Q: The target is a polymerase nucleotidyl transferase domain-containing protein: MDSRADIIEQLKIFRKNLEKRIHVDRVIFFGSRVSGGPGGDSDIDLIVVSEDFAGKRFRHRPLGFYDYWTLEYPVDFLCYTTEEFDKLKDQVTIVRNAVDTGVEIS

The starting antibody Fv is: VH: QVQLVQSGAEVKKPGASVKVSCRASGYTISAYNTHWVRQAPGQGLEWMGWSFARVRMTNYTQKFQGRVTLTTDTSINTAYMELSRLRPDDTAVYYCARMRVFPDPEDSFDPWGQGTLVTVSS VL: QSVLTQPPSASGSPGQSVTISCTGTSNGDVYYDYVSWYQHHPGKAPKLMIYEVSKRPSGVPDRFSGSKSGNTASLTVSGLQAEDEADYYCNSYLDEGSIVFGGGTKLTVL

Predicted structure:
Amino acid sequence: MDSRADIIEQLKIFRKNLEKRIHVDRVIFFGSRVSGGPGGDSDIDLIVVSEDFAGKRFRHRPLGFYDYWTLEYPVDFLCYTTEEFDKLKDQVTIVRNAVDTGVEIS
Amino acid sequence: QVQLVQSGAEVKKPGASVKVSCRASGYTISAYNTHWVRQAPGQGLEWMGWSFARVRMTNYTQKFQGRVTLTTDTSINTAYMELSRLRPDDTAVYYCARMRVFPDPEDSFDPWGQGTLVTVSS
Amino acid sequence: QSVLTQPPSASGSPGQSVTISCTGTSNGDVYYDYVSWYQHHPGKAPKLMIYEVSKRPSGVPDRFSGSKSGNTASLTVSGLQAEDEADYYCNSYLDEGSIVFGGGTKLTVL
Repeated sequence: MDSRADIIEQLKIFRKNLEKRIHVDRVIFFGSRVSGGPGGDSDIDLIVVSEDFAGKRFRHRPLGFYDYWTLEYPVDFLCYTTEEFDKLKDQVTIVRNAVDTGVEIS
Repeated sequence: QVQLVQSGAEVKKPGASVKVSCRASGYTISAYNTHWVRQAPGQGLEWMGWSFARVRMTNYTQKFQGRVTLTTDTSINTAYMELSRLRPDDTAVYYCARMRVFPDPEDSFDPWGQGTLVTVSS
Repeated sequence: QSVLTQPPSASGSPGQSVTISCTGTSNGDVYYDYVSWYQHHPGKAPKLMIYEVSKRPSGVPDRFSGSKSGNTASLTVSGLQAEDEADYYCNSYLDEGSIVFGGGTKLTVL
């Protein structure tokens, strides 16, 4: 229903609102909705990078993000500290693929 | 001002189902998680699950998997909780609530419904 | 049993302070940075008194305060008044935004 450009604009709103609560280093939109392979109903895939995730279990990191989610699409959040992101982007990982093929949300 | 208003008390027999409504005013119900919490007589608050209608997601405690259905009618700004195969120990007051993780400092109120008593007895 | 343990009762005289504890398991299932406290008078809806461990919603008196140390959160009610007599529940989060409540504490004002 929304164009890719419309999704990107909505994700900028999400990032801006999330920045009210945590320091956001990077947000990367990736996966099938970026690369052009999806059925129209696939989830949005997001990487979120923040030092505020330090000391938190991986599965707890996206807690509260739905409070700021205005898009009508399901989302998968992958939340990394800056150190974790820097390591993973240099290895053969989903993170490196997202950096290579994804869209930075500013 | 934000408000949640629930349907009235229900008396049910074991094996029946009940559907409790929860109508929001002052905000769009699909924009946030709607939580359902119950309190049986003499017991504490028990979280049952949430729905997030914007993306059509739900989450339930394992205890209620297979018996609870959470739905939303966005055209009338109303959430519903249906509990099936009722047992006498399902007798409780059922609440709906908005429970934001990050309340806005200027708007930190999260409404709860007034509660709906469901009595299950033969 | 809840993974959040509260004492079943607490009491104090008018003007005194009472602290109610909420202790989670040490296995990391509970997200201690986001403990909330609810006041529940019989016959009414629960009311949020504290969120994010120590923050007060608008309209909640500053005699209600919250804190944590390790896996224990605490609600302190100072300057006790008769209207503070209620049940108090802590809650927090598990995975995917699931919620767990403590067993509740009945606060009596003597």

A: All structures and binding outcomes here are computed predictions rather than measurements.

Q: Number each chain sequentially, marking antibody residues HC (heavy) or LC (light) and leaving target residues unmarked. HC Arg100 rests against Asp67, the LC Gly28 backbone hydrogen-bonds to Arg57, and LC Tyr31 contacts Lys56, His60 and Leu63. Does HC R100E with LC G28S and Y31D improve predicted binding?

A: No, it is a large regression, with no reliable pose. Glutamate may repel Asp67, though no substitution is tested alone.

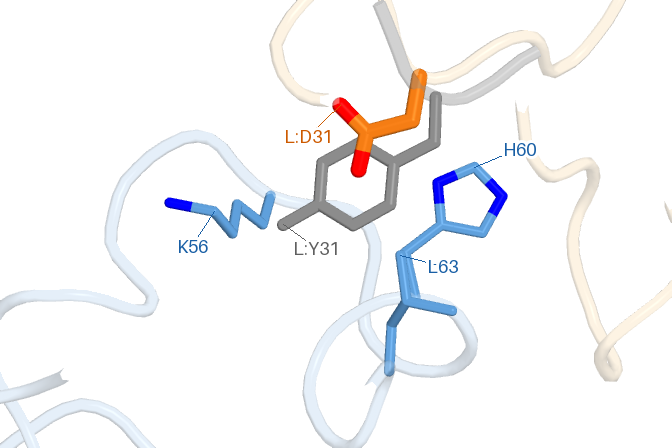
LC Y31D overlaid near Lys56, His60 and Leu63, with the old side chain gray, the new orange and target residues blue. Here and below, any dashes link polar atoms that lie close in one sampled model; the text goes by what most predictions agree on, which may be fewer bonds.

Q: HC Phe102 contacts Arg21, Gly64 and Tyr68, and its backbone bonds to Asp67. LC Gly28 bonds to Arg57, and LC Tyr34 touches Leu63. Does HC F102V with LC G28R and Y34S leave binding intact?

A: No, predicted binding suffers badly. Valine keeps only Arg21, and neither new LC residue holds a steady contact. The smaller valine and serine probably leave gaps.

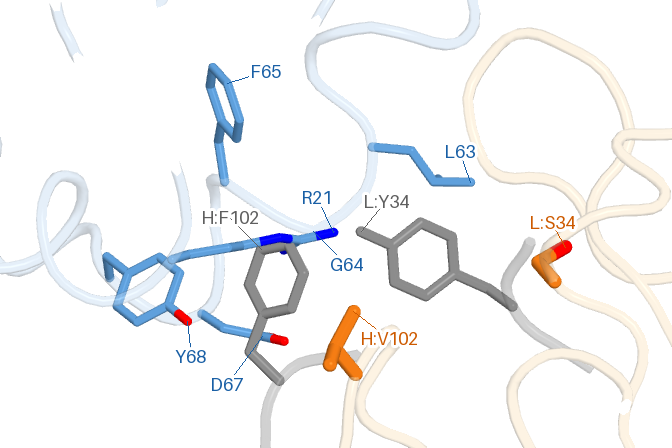
HC F102V and LC Y34S near Arg21, Leu63 and Tyr68.

Q: HC Phe52 lies against Tyr66, while HC Arg54 bonds to the Trp69 backbone and lines Thr70, Leu71 and Glu72. Classify the effect of HC F52S and R54K, plus LC G28Q beside Arg57.

A: Greatly decreased predicted binding, with the placement uncertain. Serine may uncover Tyr66, and lysine may not reproduce arginine's hydrogen bonding.

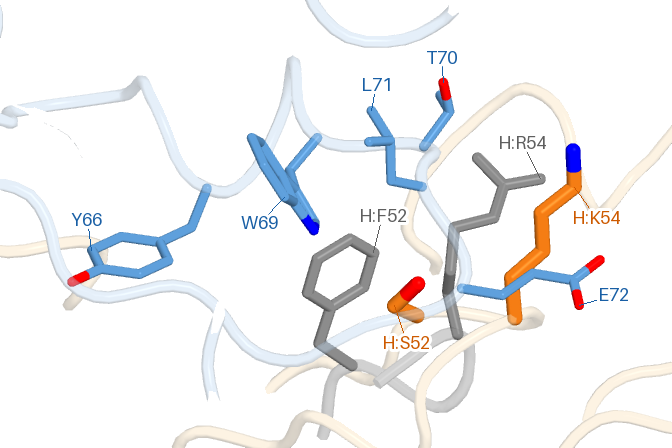
HC R54K and F52S near Tyr66 and Trp69 through Glu72.

Q: HC Asn33 grazes Tyr66. HC Val101 contacts Leu63 and Gly64, with a backbone bond to Asp67. Assume HC N33V and V101H, plus HC R54K beside Trp69. Is binding predicted to drop?

A: Yes, steeply, and no dependable pose emerges. Histidine may fit poorly against Gly64.

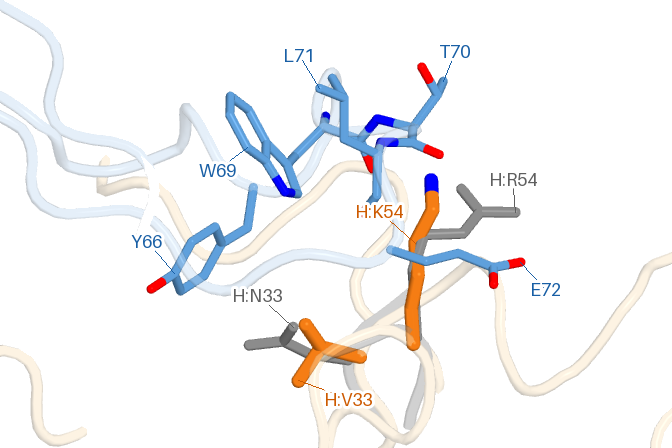
HC R54K and N33V overlaid near Tyr66 and Trp69 through Glu72.

Q: LC Asp95 forms a salt bridge with Arg59 and hydrogen-bonds to His60. True or false: LC D95S, with LC G28Y beside Arg57 and HC F102S beside Tyr68, strengthens binding.

A: False; predicted binding is far weaker. The new contacts are unresolved, but the serines plausibly sacrifice a charge pair and nonpolar packing.

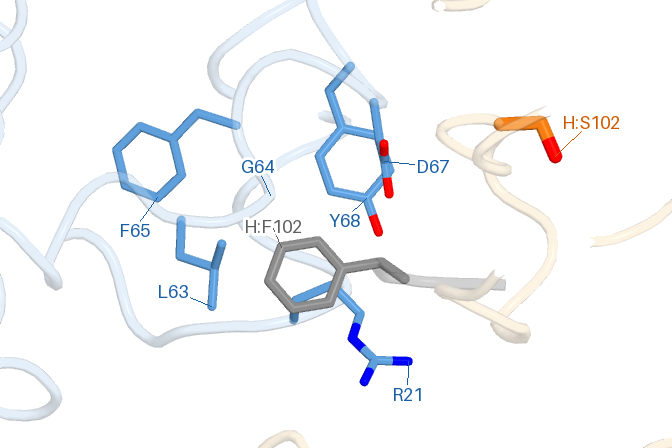
HC F102S overlaid near Arg21, Gly64 and Tyr68.

Q: HC Tyr32 brushes Asp67, LC Glu52 pairs with Arg21, and LC Asp95 with Arg59. Is HC Y32E with LC E52F and D95L an improvement?

A: No, a major predicted regression, without a trustworthy pose. Removing the acidic partners of both arginines is a likely cost.

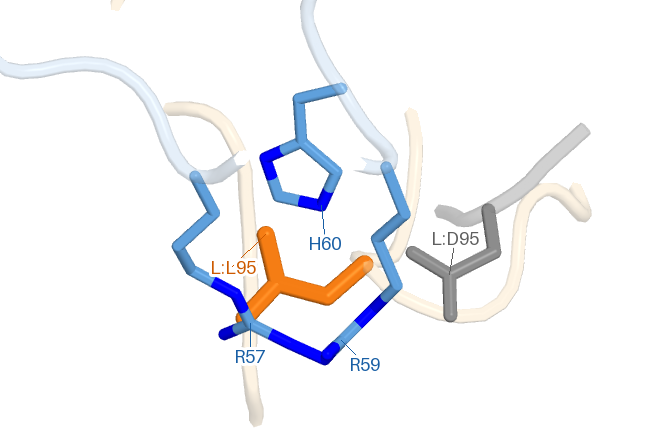
LC D95L overlaid near Arg57, Arg59 and His60.

Q: LC Asn27 skims Arg57, while HC Phe102 and LC Glu52 engage Arg21. Does binding survive HC F102E with LC N27E and E52R?

A: It is predicted to weaken severely. The pose shifts: HC Glu102 only grazes Lys20, LC Arg52 brushes Lys20 and Arg21, and LC Glu27 has no stable partner. HC Asn33 gains bonds to Tyr66 and Asp67, but other packing against those residues and Leu63 disappears. Charge reversal beside Arg21 and the lost ring may both contribute.

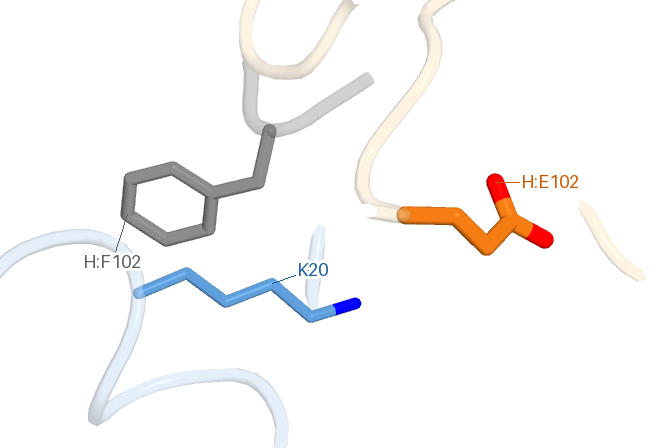
HC F102E near Lys20, with the template overlaid on the mutant's pose.

Q: HC Arg100 and HC Val101 meet Asp67, and LC Tyr31 meets Lys56, His60 and Leu63. How would you classify HC R100E and V101E with LC Y31F?

A: Predicted binding is sharply decreased, and the pose is unsettled. Adjacent glutamates probably repel Asp67.

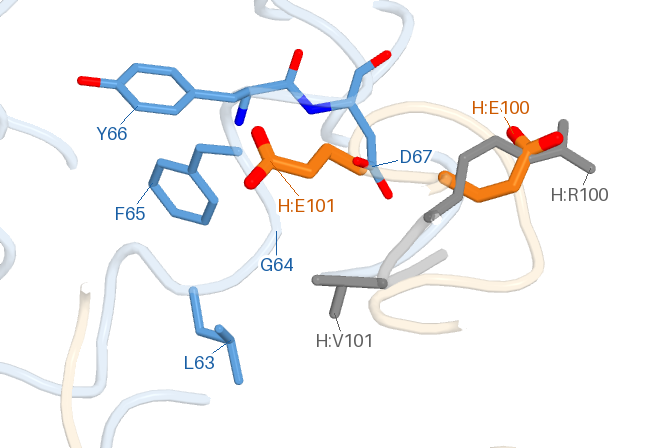
HC V101E and R100E overlaid near Leu63 through Asp67.

Q: Assume HC R54I, R100Q and F102V, replacing residues that touch Trp69, Asp67 and Tyr68 respectively. Is binding predicted to drop?

A: Yes, heavily, with no credible placement. Shorter side chains may no longer reach across this surface.

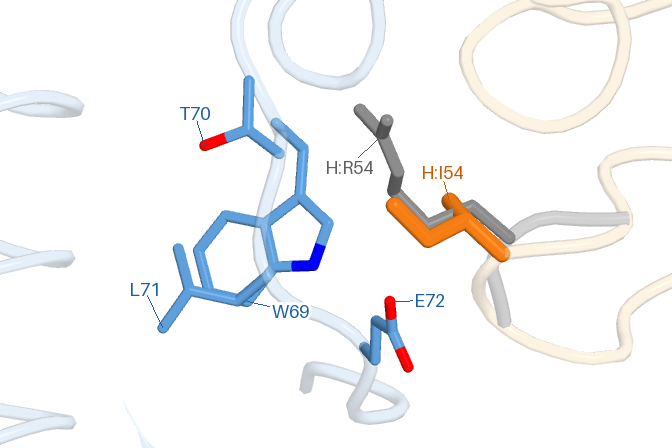
HC R54I near Trp69 through Glu72.

Q: LC Asp29 pairs with Arg57, LC Tyr34 rests on Leu63, and LC Gly97 grazes that leucine. True or false: LC D29Y, Y34H and G97R strengthen binding.

A: False; modelled binding is much weaker. No clear pose explains why, though losing the salt bridge could matter.

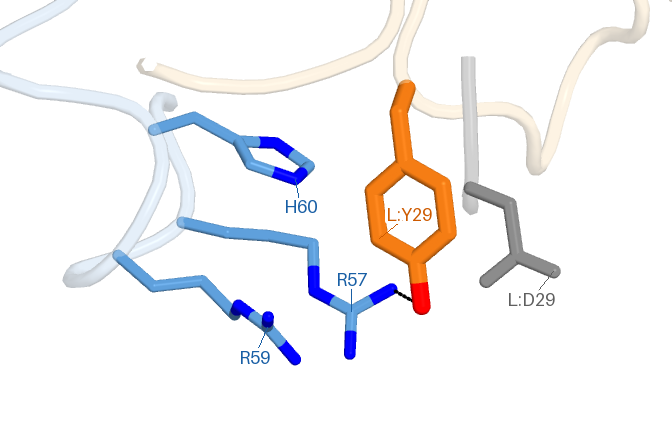
LC D29Y near Arg57, Arg59 and His60.

Q: LC Asn27 and LC Asp33 lightly touch Arg57 and Lys56 respectively. Do LC N27T and D33F, with HC F102V beside Tyr68, improve binding?

A: No, predicted binding falls far, leaving the contacts uncertain. Every mutant carrying HC F102V has fared badly, suggesting valine is too short, although it never appears alone. The starting design remains the template.

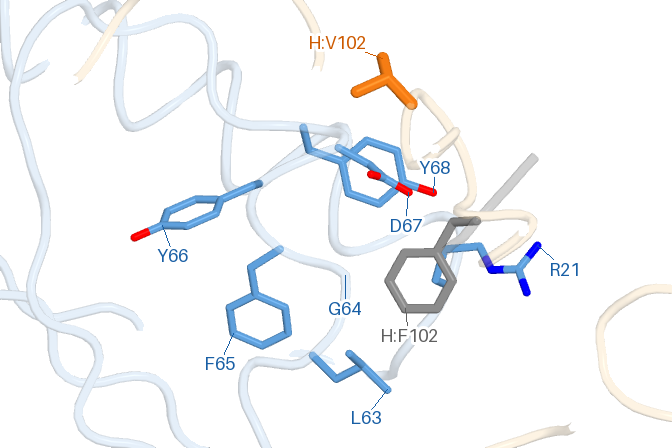
HC F102V overlaid near Arg21, Gly64 and Tyr68.

Q: HC Asn33 grazes Tyr66, HC Val55 contacts Tyr73 and Pro74, and HC Phe102 sits among Arg21, Gly64 and Tyr68. Do HC N33I, V55I and F102M leave binding intact?

A: Yes, and predicted binding improves greatly, making this the template. Both isoleucines pack against Tyr66, which HC Met57 releases, and HC Ile55 also adds Glu72. Methionine keeps phenylalanine's contacts and adds backbone hydrogen bonds with Arg21 and Tyr68. Fuller nonpolar packing and methionine's flexibility probably help, but their contributions cannot be separated.

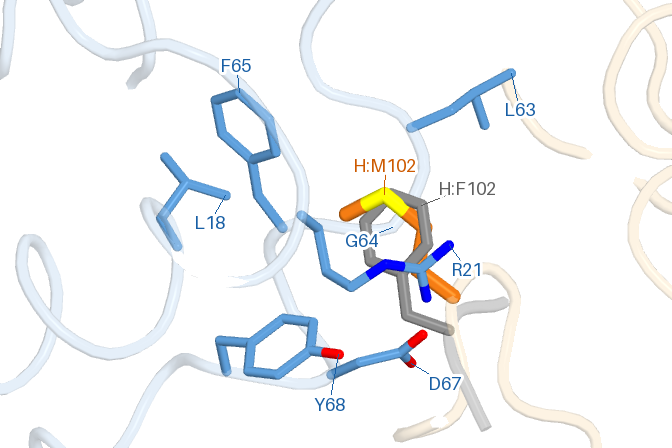
HC F102M near Arg21, Gly64, Asp67 and Tyr68.

Q: LC Tyr31 now hydrogen-bonds to Lys56 while touching His60 and Leu63. LC Glu96 has no stable contact, and LC Gly97 skims Leu63. Classify LC Y31D, E96S and G97N.

A: Increased predicted binding, so this becomes the template. LC Asp31 forms a salt bridge with Lys56 and retains His60 and Leu63. LC Ser96 stays unengaged, and LC Asn97 brushes Leu63, Gly64 and Tyr66. Elsewhere, HC Trp50 gains Tyr66, HC Pro105 gains Arg21 and LC Asn27 bonds to Arg57, while LC Asp95 loses bonds to Arg57 and His60. The new charge pair may help, but LC Y31D also appears in the first mutant, so context matters.

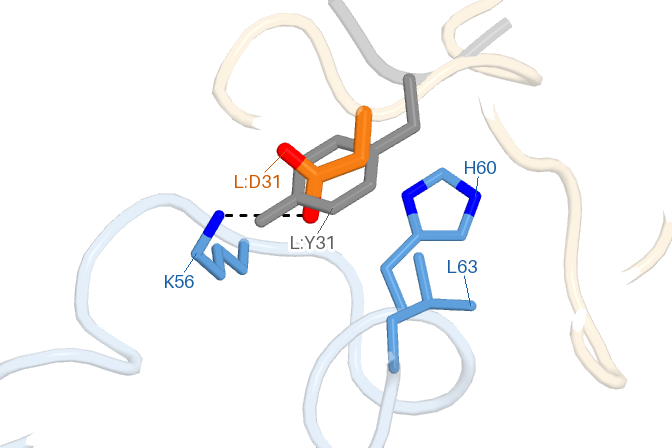
LC Y31D near Lys56, His60 and Leu63.

Q: LC Asp29 and LC Asp95 now both pair with Arg59, the former also bonding to His60, and LC Tyr93 touches Leu63. Given LC D29N, Y93F and D95S, is binding expected to drop?

A: Yes, drastically, with no convincing pose. Neutralizing both partners of Arg59 is a plausible cause.

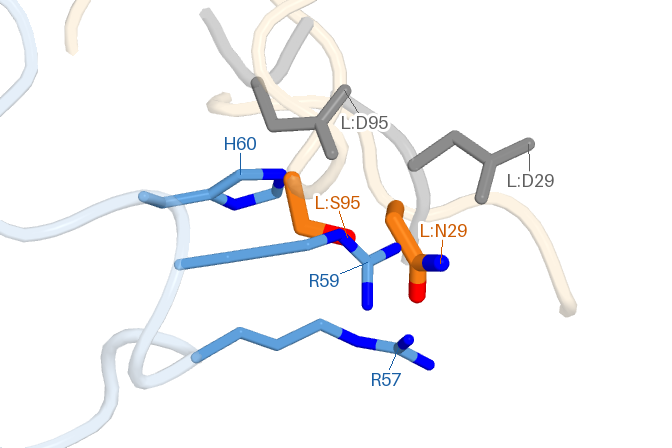
LC D95S and D29N overlaid near Arg57, Arg59 and His60.

Q: LC Asp31 pairs with Lys56, LC Tyr34 contacts Leu63, and LC Leu94 just reaches Leu63. True or false: LC D31I, Y34V and L94W strengthen binding.

A: False; predicted binding weakens. Isoleucine keeps His60 and Leu63, valine keeps Leu63, and tryptophan finds no lasting contact. Losing the Lys56 salt bridge may be responsible, along with lost packing by HC Trp50 and HC Pro105 and the bond from LC Asp29 to His60.

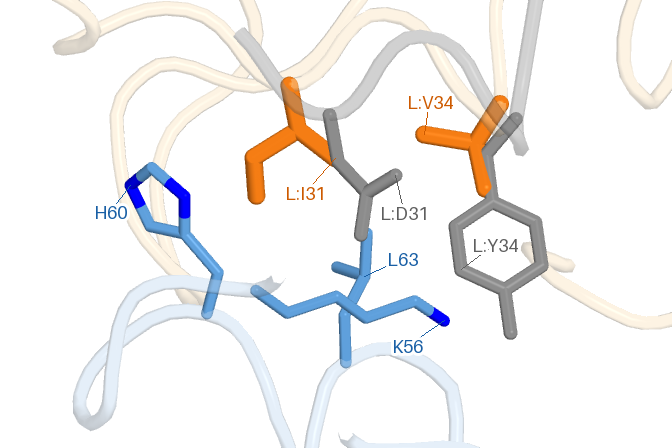
LC D31I and Y34V near Lys56, His60 and Leu63.

Q: HC Arg54 lines Thr70 through Glu72, while LC Tyr34 and LC Tyr93 meet Leu63. Is HC R54L with LC Y34L and Y93N an improvement?

A: No, a large predicted regression, with the pose in doubt. Smaller side chains may loosen both patches.

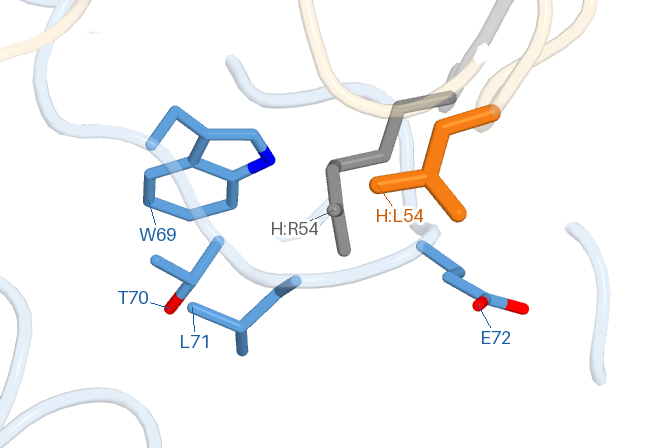
HC R54L overlaid near Trp69 through Glu72.

Q: Which design comes out best?

A: The template carrying HC N33I, V55I and F102M with LC Y31D, E96S and G97N, predicted to bind far better than the start: VH: QVQLVQSGAEVKKPGASVKVSCRASGYTISAYITHWVRQAPGQGLEWMGWSFARIRMTNYTQKFQGRVTLTTDTSINTAYMELSRLRPDDTAVYYCARMRVMPDPEDSFDPWGQGTLVTVSS VL: QSVLTQPPSASGSPGQSVTISCTGTSNGDVDYDYVSWYQHHPGKAPKLMIYEVSKRPSGVPDRFSGSKSGNTASLTVSGLQAEDEADYYCNSYLDSNSIVFGGGTKLTVL

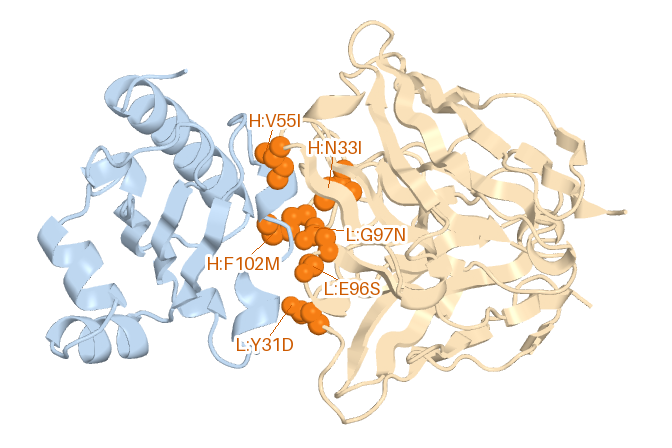
The final complex, with the target pale blue, the antibody pale orange and substituted side chains as orange spheres.

Q: What does this target want from a binder?

A: The predictions favor nonpolar packing bordered by charge pairs. Tyr66 takes hydrophobic side chains at HC 33, 50, 52 and 55, while Leu63 takes HC Val101 and tyrosines at LC 34 and 93. Long, flexible HC Met102 suits the surface formed by Arg21, Gly64 and Tyr68. HC Arg54 lines Thr70 through Glu72, and HC Arg100 meets Asp67. Acids suit the basic residues: LC 31 and 33 for Lys56, LC 29 and 95 for Arg59, and LC 52 for Arg21.

The predictions disfavor acids near Asp67, removal of those salt bridges, short or acidic residues at HC 102, and replacement of HC Arg54 or LC Tyr34. Because the substitutions come in groups, each preference remains an inference.